The binder covered a patch of β-strand and neighboring loops on the target, a PapG chaperone-binding domain-containing protein from Serratia. This surface mixed nonpolar side chains with charged ones. The binder was a nanobody, with binding loops CDR1, CDR2 and CDR3. All structures and binding effects described here were computed, not measured.

Target sequence: MPGGAQCVAPEVSQNICDIRKRLIELNHGRLRAEEINGNAATAQLTVVCTMPFTVPVMSADRSGDLYFNGGKQFRSELKINGVDIGTGLVVKTNSAGTPLTLTSTLAGYDGSVGEFQGSKIIIVSLP

Starting nanobody: DVQLQASGGGSVQAGGSLRLSCVASQNIPDPVSMGWYRQVPGSQRERVALIFLDKINYAGSVEGRFTISRDNAKNSIYLQMNNLKPEDSAVYYCRAGSDNEYWGQGTQVTVSS

Co-folded model of the target and the binder:
């Protein structure tokens, strides 16, 4: 007996997926100028689905770079498990979740002084 | 080990109301999803109402008529079903997803025209 063989309407997704935490902070702390380029901060990013599923995870703007101070040089290069978040990666997961390593690596230091911060949106998209 | 106990099913005429309850045998800290699925014979289980990462999600066919709620002090979730229709007749299962997946036994809901 074929289960789900009624093809009158599209198969409705029974699965819901998202990132477990709404906010993930990456703090580089207090740095001297010579410590900036190459400095990395990491955090856990856990992807969950209500049932086993495979989903893409990427930045909403499709960029892996977060520029500081309105410039085009000093930036954070953001990666998940070593993959640029602008490109993104496909994740197999379930309700227990799959932890990924989010890494921010500073680059292009421009000699500016003071506090810098930024934010970027990461999404879980159904294909 | 967590066990889920579902109750509150029964027979009701169309337009009536029922309230389903699901009690967990112990607290489930930081659950990913908790809620209700239903199944008619010969079909796959379908999502009815879930609390997923503290957001409420309803199937379109029940939105506005059903309300899911949670009482953390009693380790319980509820499904208030108003304006019931014959097509709501099914076995209703509660589910909790965390490190593990837990299902309750079903409770039958039968809506007569």
């Amino acid at each position: 007996m074929p289960g789900g063989a009624q093809c009158v309407a599209p198969e409705v997704s029974q699965n819901i997926c998202d990132i477990r935490k709404r906010l993930i902070e990456l703090n580089h702390g207090r740095l001297r100028a010579e410590e900036i380029n190459g400095n990395a901060a990491t955090a856990q990013l856990t992807v969950v689905c209500t049932m086993p599923f495979t989903v893409p995870v990427m930045s909403a703007d499709r960029s892996g770079d977060l520029y500081f101070n309105g410039g085009k040089q000093f930036r954070s290069e953001l990666k998940i498990n070593g993959v640029d978040i602008g490109t993104g990666l496909v994740v197999k997961t379930n309700s227990a979740g799959t932890p990924l390593t989010l890494t921010s690596t500073l680059a292009g230091y421009d000699g500016s002084v003071g506090e810098f911060q930024g934010s970027k949106i990461i999404i879980v998209s159904l294909p | 080990d967590v066990q889920l106990q579902a109750s509150g099913g029964g027979s009701v005429q169309a337009g009536g109301s029922l309230r389903l309850s699901c009690v967990a045998s112990q607290n489930i800290p930081d659950p990913v999803s908790m809620g209700w699925y239903r199944q008619v014979p010969g079909s796959q289980r379908e999502r009815v109402a879930l609390i997923f990462l503290d957001k409420i999600n309803y199937a379109g066919s029940v939105e506005g008529r059903f309300t899911i709620s949670r009482d953390n002090a009693k380790n319980s979730i509820y499904l208030q079903m108003n304006n019931l229709k014959p097509e709501d007749s099914a076995v209703y299962y509660c589910r909790a997803g965390s490190d593990n997946e837990y299902w309750g036994q079903g409770t039958q809901v039968t809506v007569s025209s």

Numbering runs sequentially along each chain rather than following an antibody scheme. Substitutions were always in the binder, and each variant was built on and compared with the baseline, the best design up to that point.

## Variant 1: three loops

S33→Y/L53→D/G97→H altered every CDR. Binder L53 had rested against target D18, R20 and V48, while S33 grazed target T50 and G97 grazed target S95. The predicted effect on binding was strongly negative. No reliable complex emerged. An aspartate facing target D18 may have been repelled, but either added ring could also have been responsible.

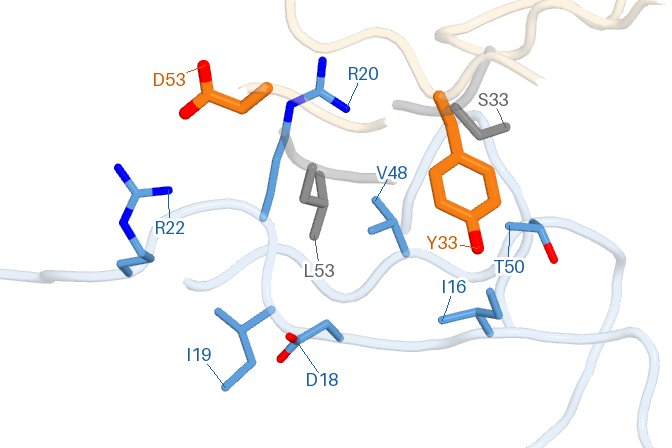
L53→D and S33→Y overlaid on the baseline pose near target D18, R20, V48 and T50, with old side chains gray, new ones orange and target residues blue. Dashes in these pictures mark polar contacts in a single prediction; the description keeps to bonds found in a majority of the models.

## Variant 2: CDR2 and CDR3

In F52→H/R95→E/N100→L, binder F52 had covered target I16, C17, D18, V48 and T50. R95 had hydrogen-bonded to the target T50 backbone, and N100 had no consistent partner. The combination amounted to a large downgrade in predicted binding. The binder could not be placed confidently. A more polar ring and a reversed charge were both plausible causes.

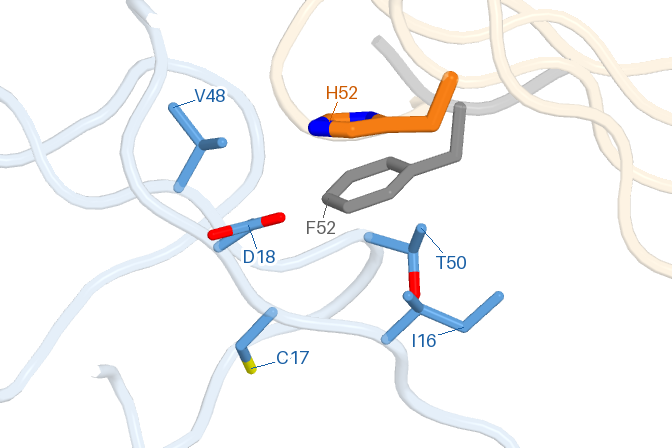
F52→H overlaid on the baseline pose beside target I16, C17, D18, V48 and T50.

## Variant 3: positions 55, 57 and 97

K55→Y/N57→Y/G97→L replaced binder residues that had brushed target D18, leaned on I16 and brushed S95, respectively. Predicted binding was diminished. Y57 kept the I16 contact and L97 met target T50 and S95, but the binder moved, losing its hydrogen bonds to target Q14 and T50 and its contact with M51. The combined bulk probably displaced it.

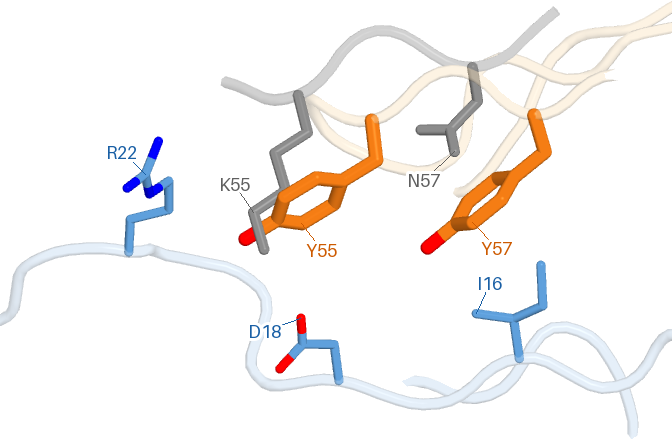
K55→Y and N57→Y with target I16, D18 and R22.

## Variant 4: position 55

K55→R exchanged a CDR2 lysine that only just reached target D18. The modeled effect on binding was neutral. Arginine formed a salt bridge with D18 but also approached the positive target R22, so attraction and repulsion may have canceled.

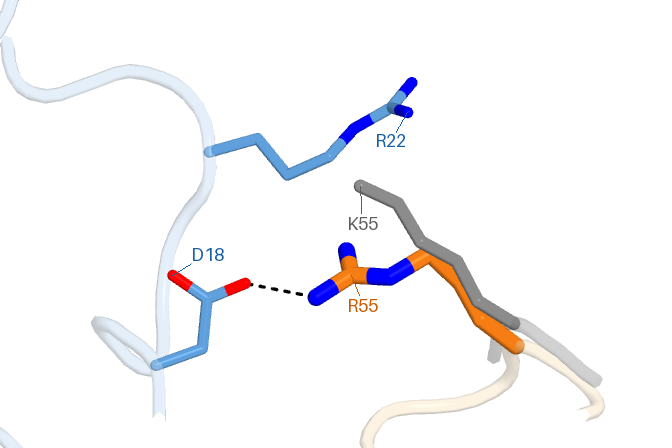
K55→R with target D18 and R22.

## Variant 5: position 95

R95→T shortened the CDR3 side chain that had hydrogen-bonded to the target T50 backbone. This was a severe downgrade to expected binding. Modeling gave no dependable complex, presumably because threonine could not span the distance that arginine had.

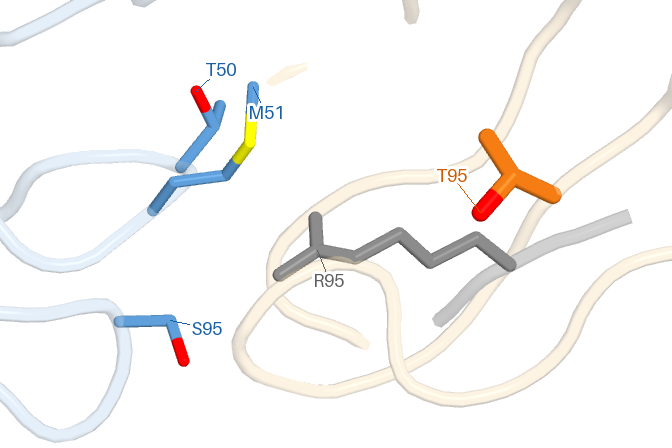
R95→T with target T50, M51 and S95.

## Variant 6: position 32

V32→K replaced a CDR1 valine lying against target V48. Predicted binding was enhanced, and this variant became the baseline. Lysine retained V48, reached target A96 and hydrogen-bonded to its backbone. Its long hydrocarbon stem and polar tip apparently outweighed both the nearby charge of target R20 and the loss of binder D30's backbone hydrogen bond to that residue.

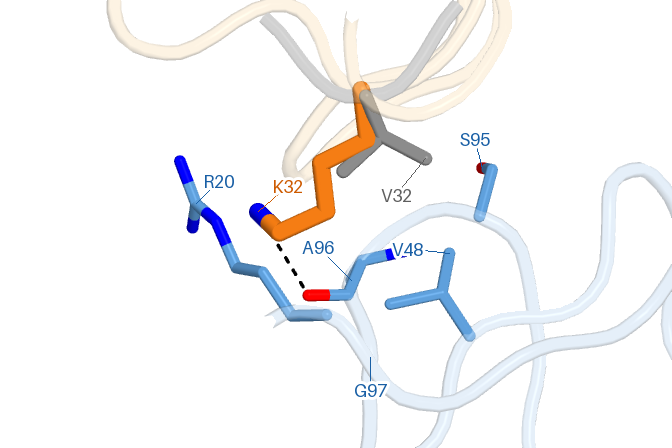
V32→K with target R20, V48, S95 and A96.

## Variant 7: CDR3

R95→Q/G97→Q/D99→R changed binder R95, which now touched target M51 as well as T50, along with G97 and D99, which skimmed target S95 and A96. The computed effect on binding was strongly negative. Q97 hydrogen-bonded to target S95, but Q95 and R99 found no lasting partners. The binder shifted, and its K32 and S98 lost their hydrogen bonds to the target's S95–A96 loop. The new bond evidently could not replace that network.

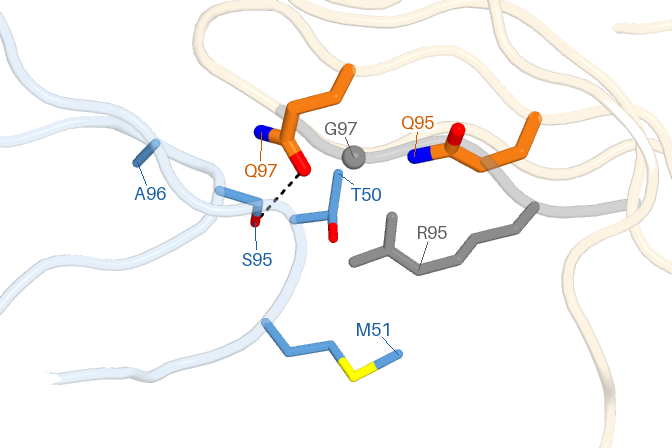
G97→Q and R95→Q with target T50, M51, S95 and A96.

## Variant 8: position 53

L53→Q put an amide in place of the CDR2 leucine nestled against target D18, R20 and V48. It was a major downgrade to predicted binding. Glutamine hydrogen-bonded to D18 but gave up the leucine's packing. Despite new contacts elsewhere, binder D30 lost its salt bridge with target R20, and K32 lost V48 and its bond to A96. A nonpolar side chain here seemed to support the neighboring CDR1 contacts.

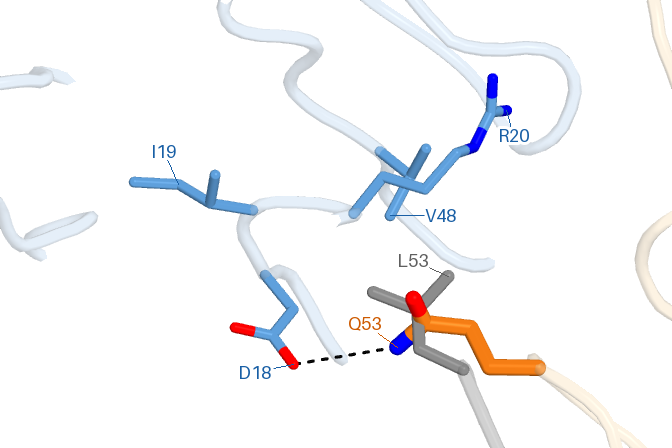
L53→Q with target D18, I19, R20 and V48.

## Variant 9: position 97

G97→A added a methyl group where CDR3 lightly touched target S95. Modeled binding was enhanced, and the substitution joined the baseline. The contacts did not explain the gain, since alanine touched S95 just as lightly. It may have steadied the loop by restricting backbone motion.

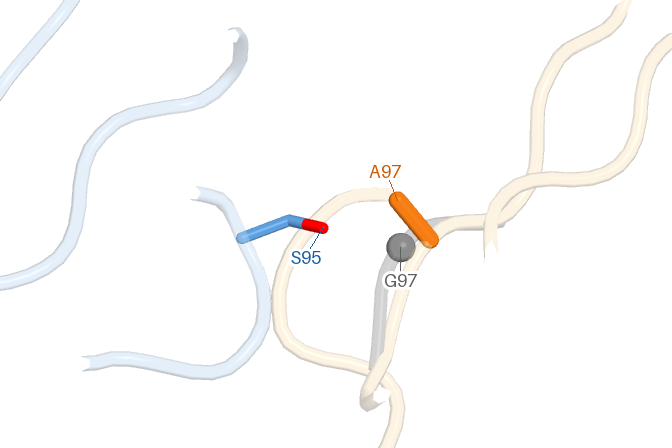
G97→A with target S95.

## Variant 10: positions 55, 98 and 99

K55→R/S98→G/D99→R came next. In this baseline, binder K55 already formed a salt bridge with target D18, S98 hydrogen-bonded through its backbone to target S95 and A96, and D99 grazed A96. The predicted effect on binding was positive, and all three substitutions were carried forward.

R55 kept the bridge, hydrogen-bonded to the target R20 backbone and lay against R22 despite their like charges. G98 preserved the backbone bonds, which needed no side chain, while R99 remained peripheral. Framework contacts with target V12 and S13 disappeared. Because K55→R alone had been neutral in an earlier baseline, the gain could not simply be assigned to it.

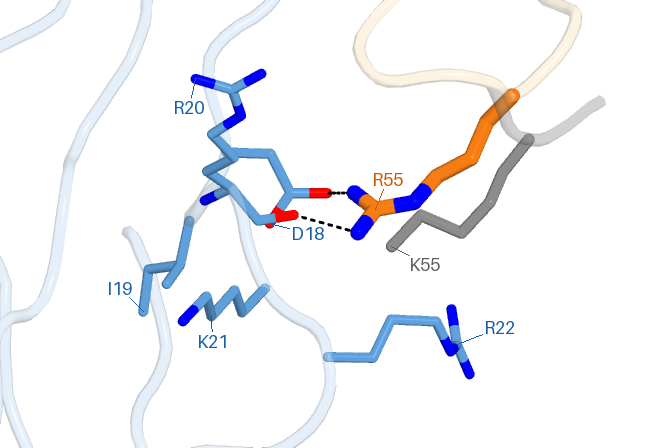
K55→R with target D18, R20 and R22.

## Variant 11: position 32

K32→W replaced the lysine that lay along target R20, V48 and A96 and bonded to the A96 backbone. The change was a steep downgrade to computed binding. No credible binding arrangement was found. The broad, rigid indole probably could not fit where a flexible chain had passed.

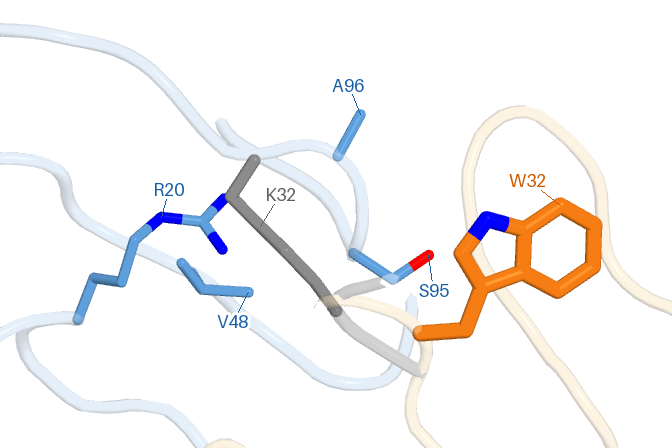
K32→W with target R20, V48, S95 and A96.

## Variant 12: position 52

F52→I removed the CDR2 ring spanning target I16, C17, V48, C49 and T50. Predicted binding was greatly diminished. The binder relocated, leaving I52 against target N39, and its framework lost target Q14 and M51. Hydrophobicity alone seemed insufficient, as a branched chain could not reproduce phenylalanine's flat face.

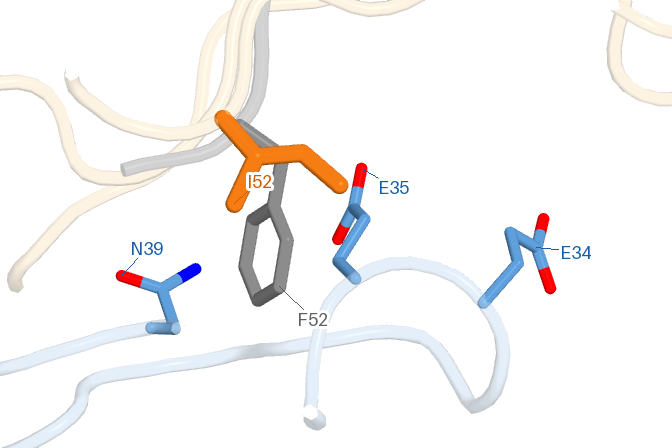
F52→I with target E34, E35 and N39, the earlier binder being overlaid on the new pose.

## Variant 13: position 32

K32→D reversed the charge of the binder residue contacting target R20, V48 and A96. The effect on expected binding was negative. Aspartate kept V48 and formed a salt bridge with R20, but no longer reached A96. Binder D30 lost its own bridge to R20, and L53 lost V48. The new charge pair apparently just displaced an existing one while sacrificing lysine's reach.

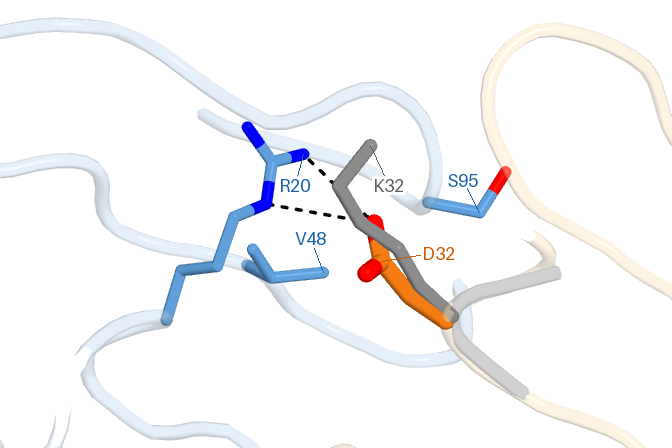
K32→D with target R20, V48 and S95, the earlier binder being overlaid on the new pose.

## Variant 14: position 50

L50→I rearranged a CDR2 side chain in marginal contact with target I16 and T50. It was essentially neutral for predicted binding and was not retained. Isoleucine stayed equally marginal, which probably explained the tolerance. New framework contacts with target E11 and V12 brought no clear benefit.

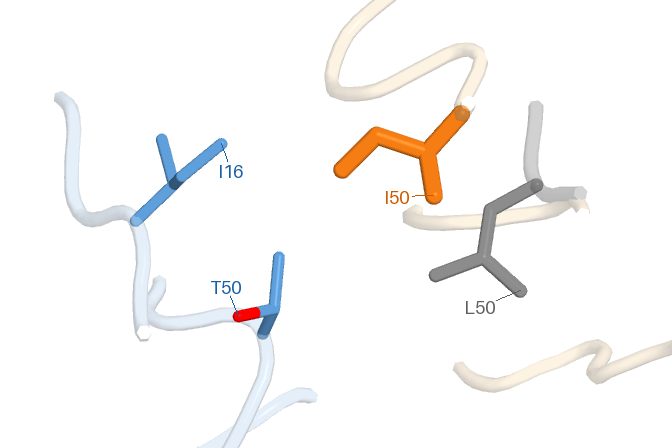
L50→I with target I16 and T50.

## Variant 15: position 95

R95→T was applied to the current baseline, where the arginine bonded to the target T50 backbone and rested on M51. Modeled binding was diminished, though less drastically than in variant 5. Threonine made no stable contact, binder Y37 lost target M51, and K32 lost its packing against A96. The substitutions accumulated in between may have cushioned the loss.

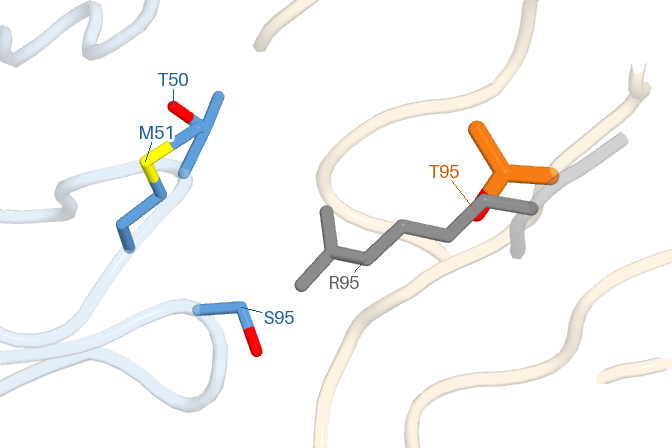
R95→T with target T50, M51 and S95.

## Variant 16: position 30

D30→F replaced the CDR1 aspartate that formed a salt bridge with target R20. The predicted effect on binding was negative. Phenylalanine found no consistent partner, so the bridge was apparently surrendered for nothing in return.

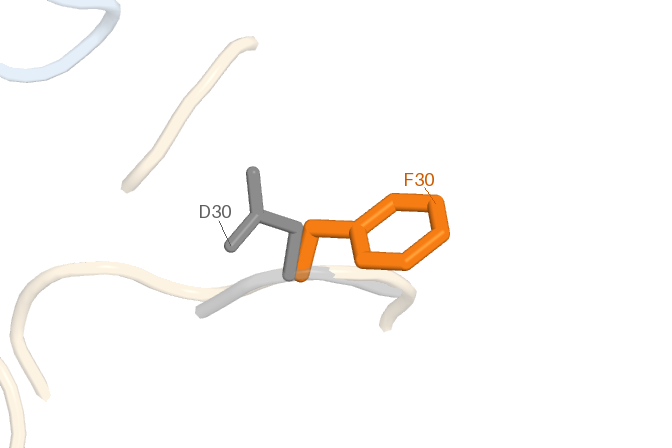
D30→F, with the earlier binder overlaid on the new pose and no target residue near enough to be drawn.

## What the predictions favored

The best design overall was variant 10, carrying V32→K/K55→R/G97→A/S98→G/D99→R. Its interface was modeled with confidence, and its predicted binding was far better than that of the starting nanobody.

Final nanobody: DVQLQASGGGSVQAGGSLRLSCVASQNIPDPKSMGWYRQVPGSQRERVALIFLDRINYAGSVEGRFTISRDNAKNSIYLQMNNLKPEDSAVYYCRAAGRNEYWGQGTQVTVSS

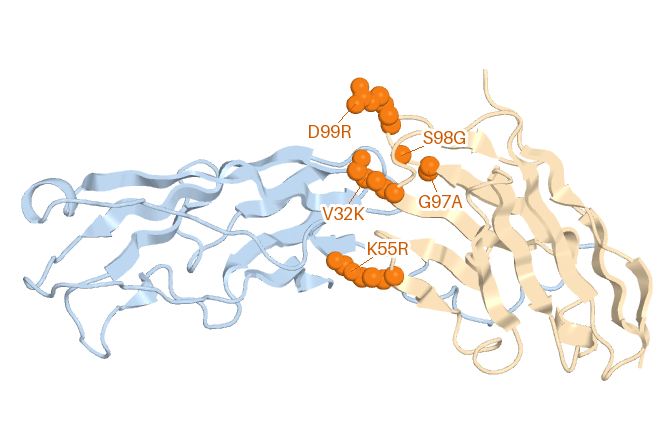
The final complex, with the target pale blue, the binder pale orange and side chains that differ from the start shown as orange spheres.

Over the target strands, the predictions favored a flat, nonpolar ring at binder position 52 and leucine at 53, together covering target I16–D18, R20 and V48–T50. They favored long, basic side chains at binder 32 and 95, apparently for their reach to the backbones of target A96 and T50. Target R20 was best paired with an aspartate at binder 30, and target D18 with lysine or arginine at 55. Alanine suited binder 97, while position 98 bonded to target S95 and A96 through its backbone. In the binder framework, Y37 and W103 met target M51, and R47 met Q14 and I16, although these were never varied.

The substitutions to avoid, by the same predictions, were a bulky ring or an acid at binder 32, a branched chain at 52, a polar residue at 53, a short chain at 95 and an aromatic in place of the acid at 30. Larger residues at 97 appeared only in poorer combinations and remained suspect. A new hydrogen bond or salt bridge was generally not favored when it cost the contacts around it.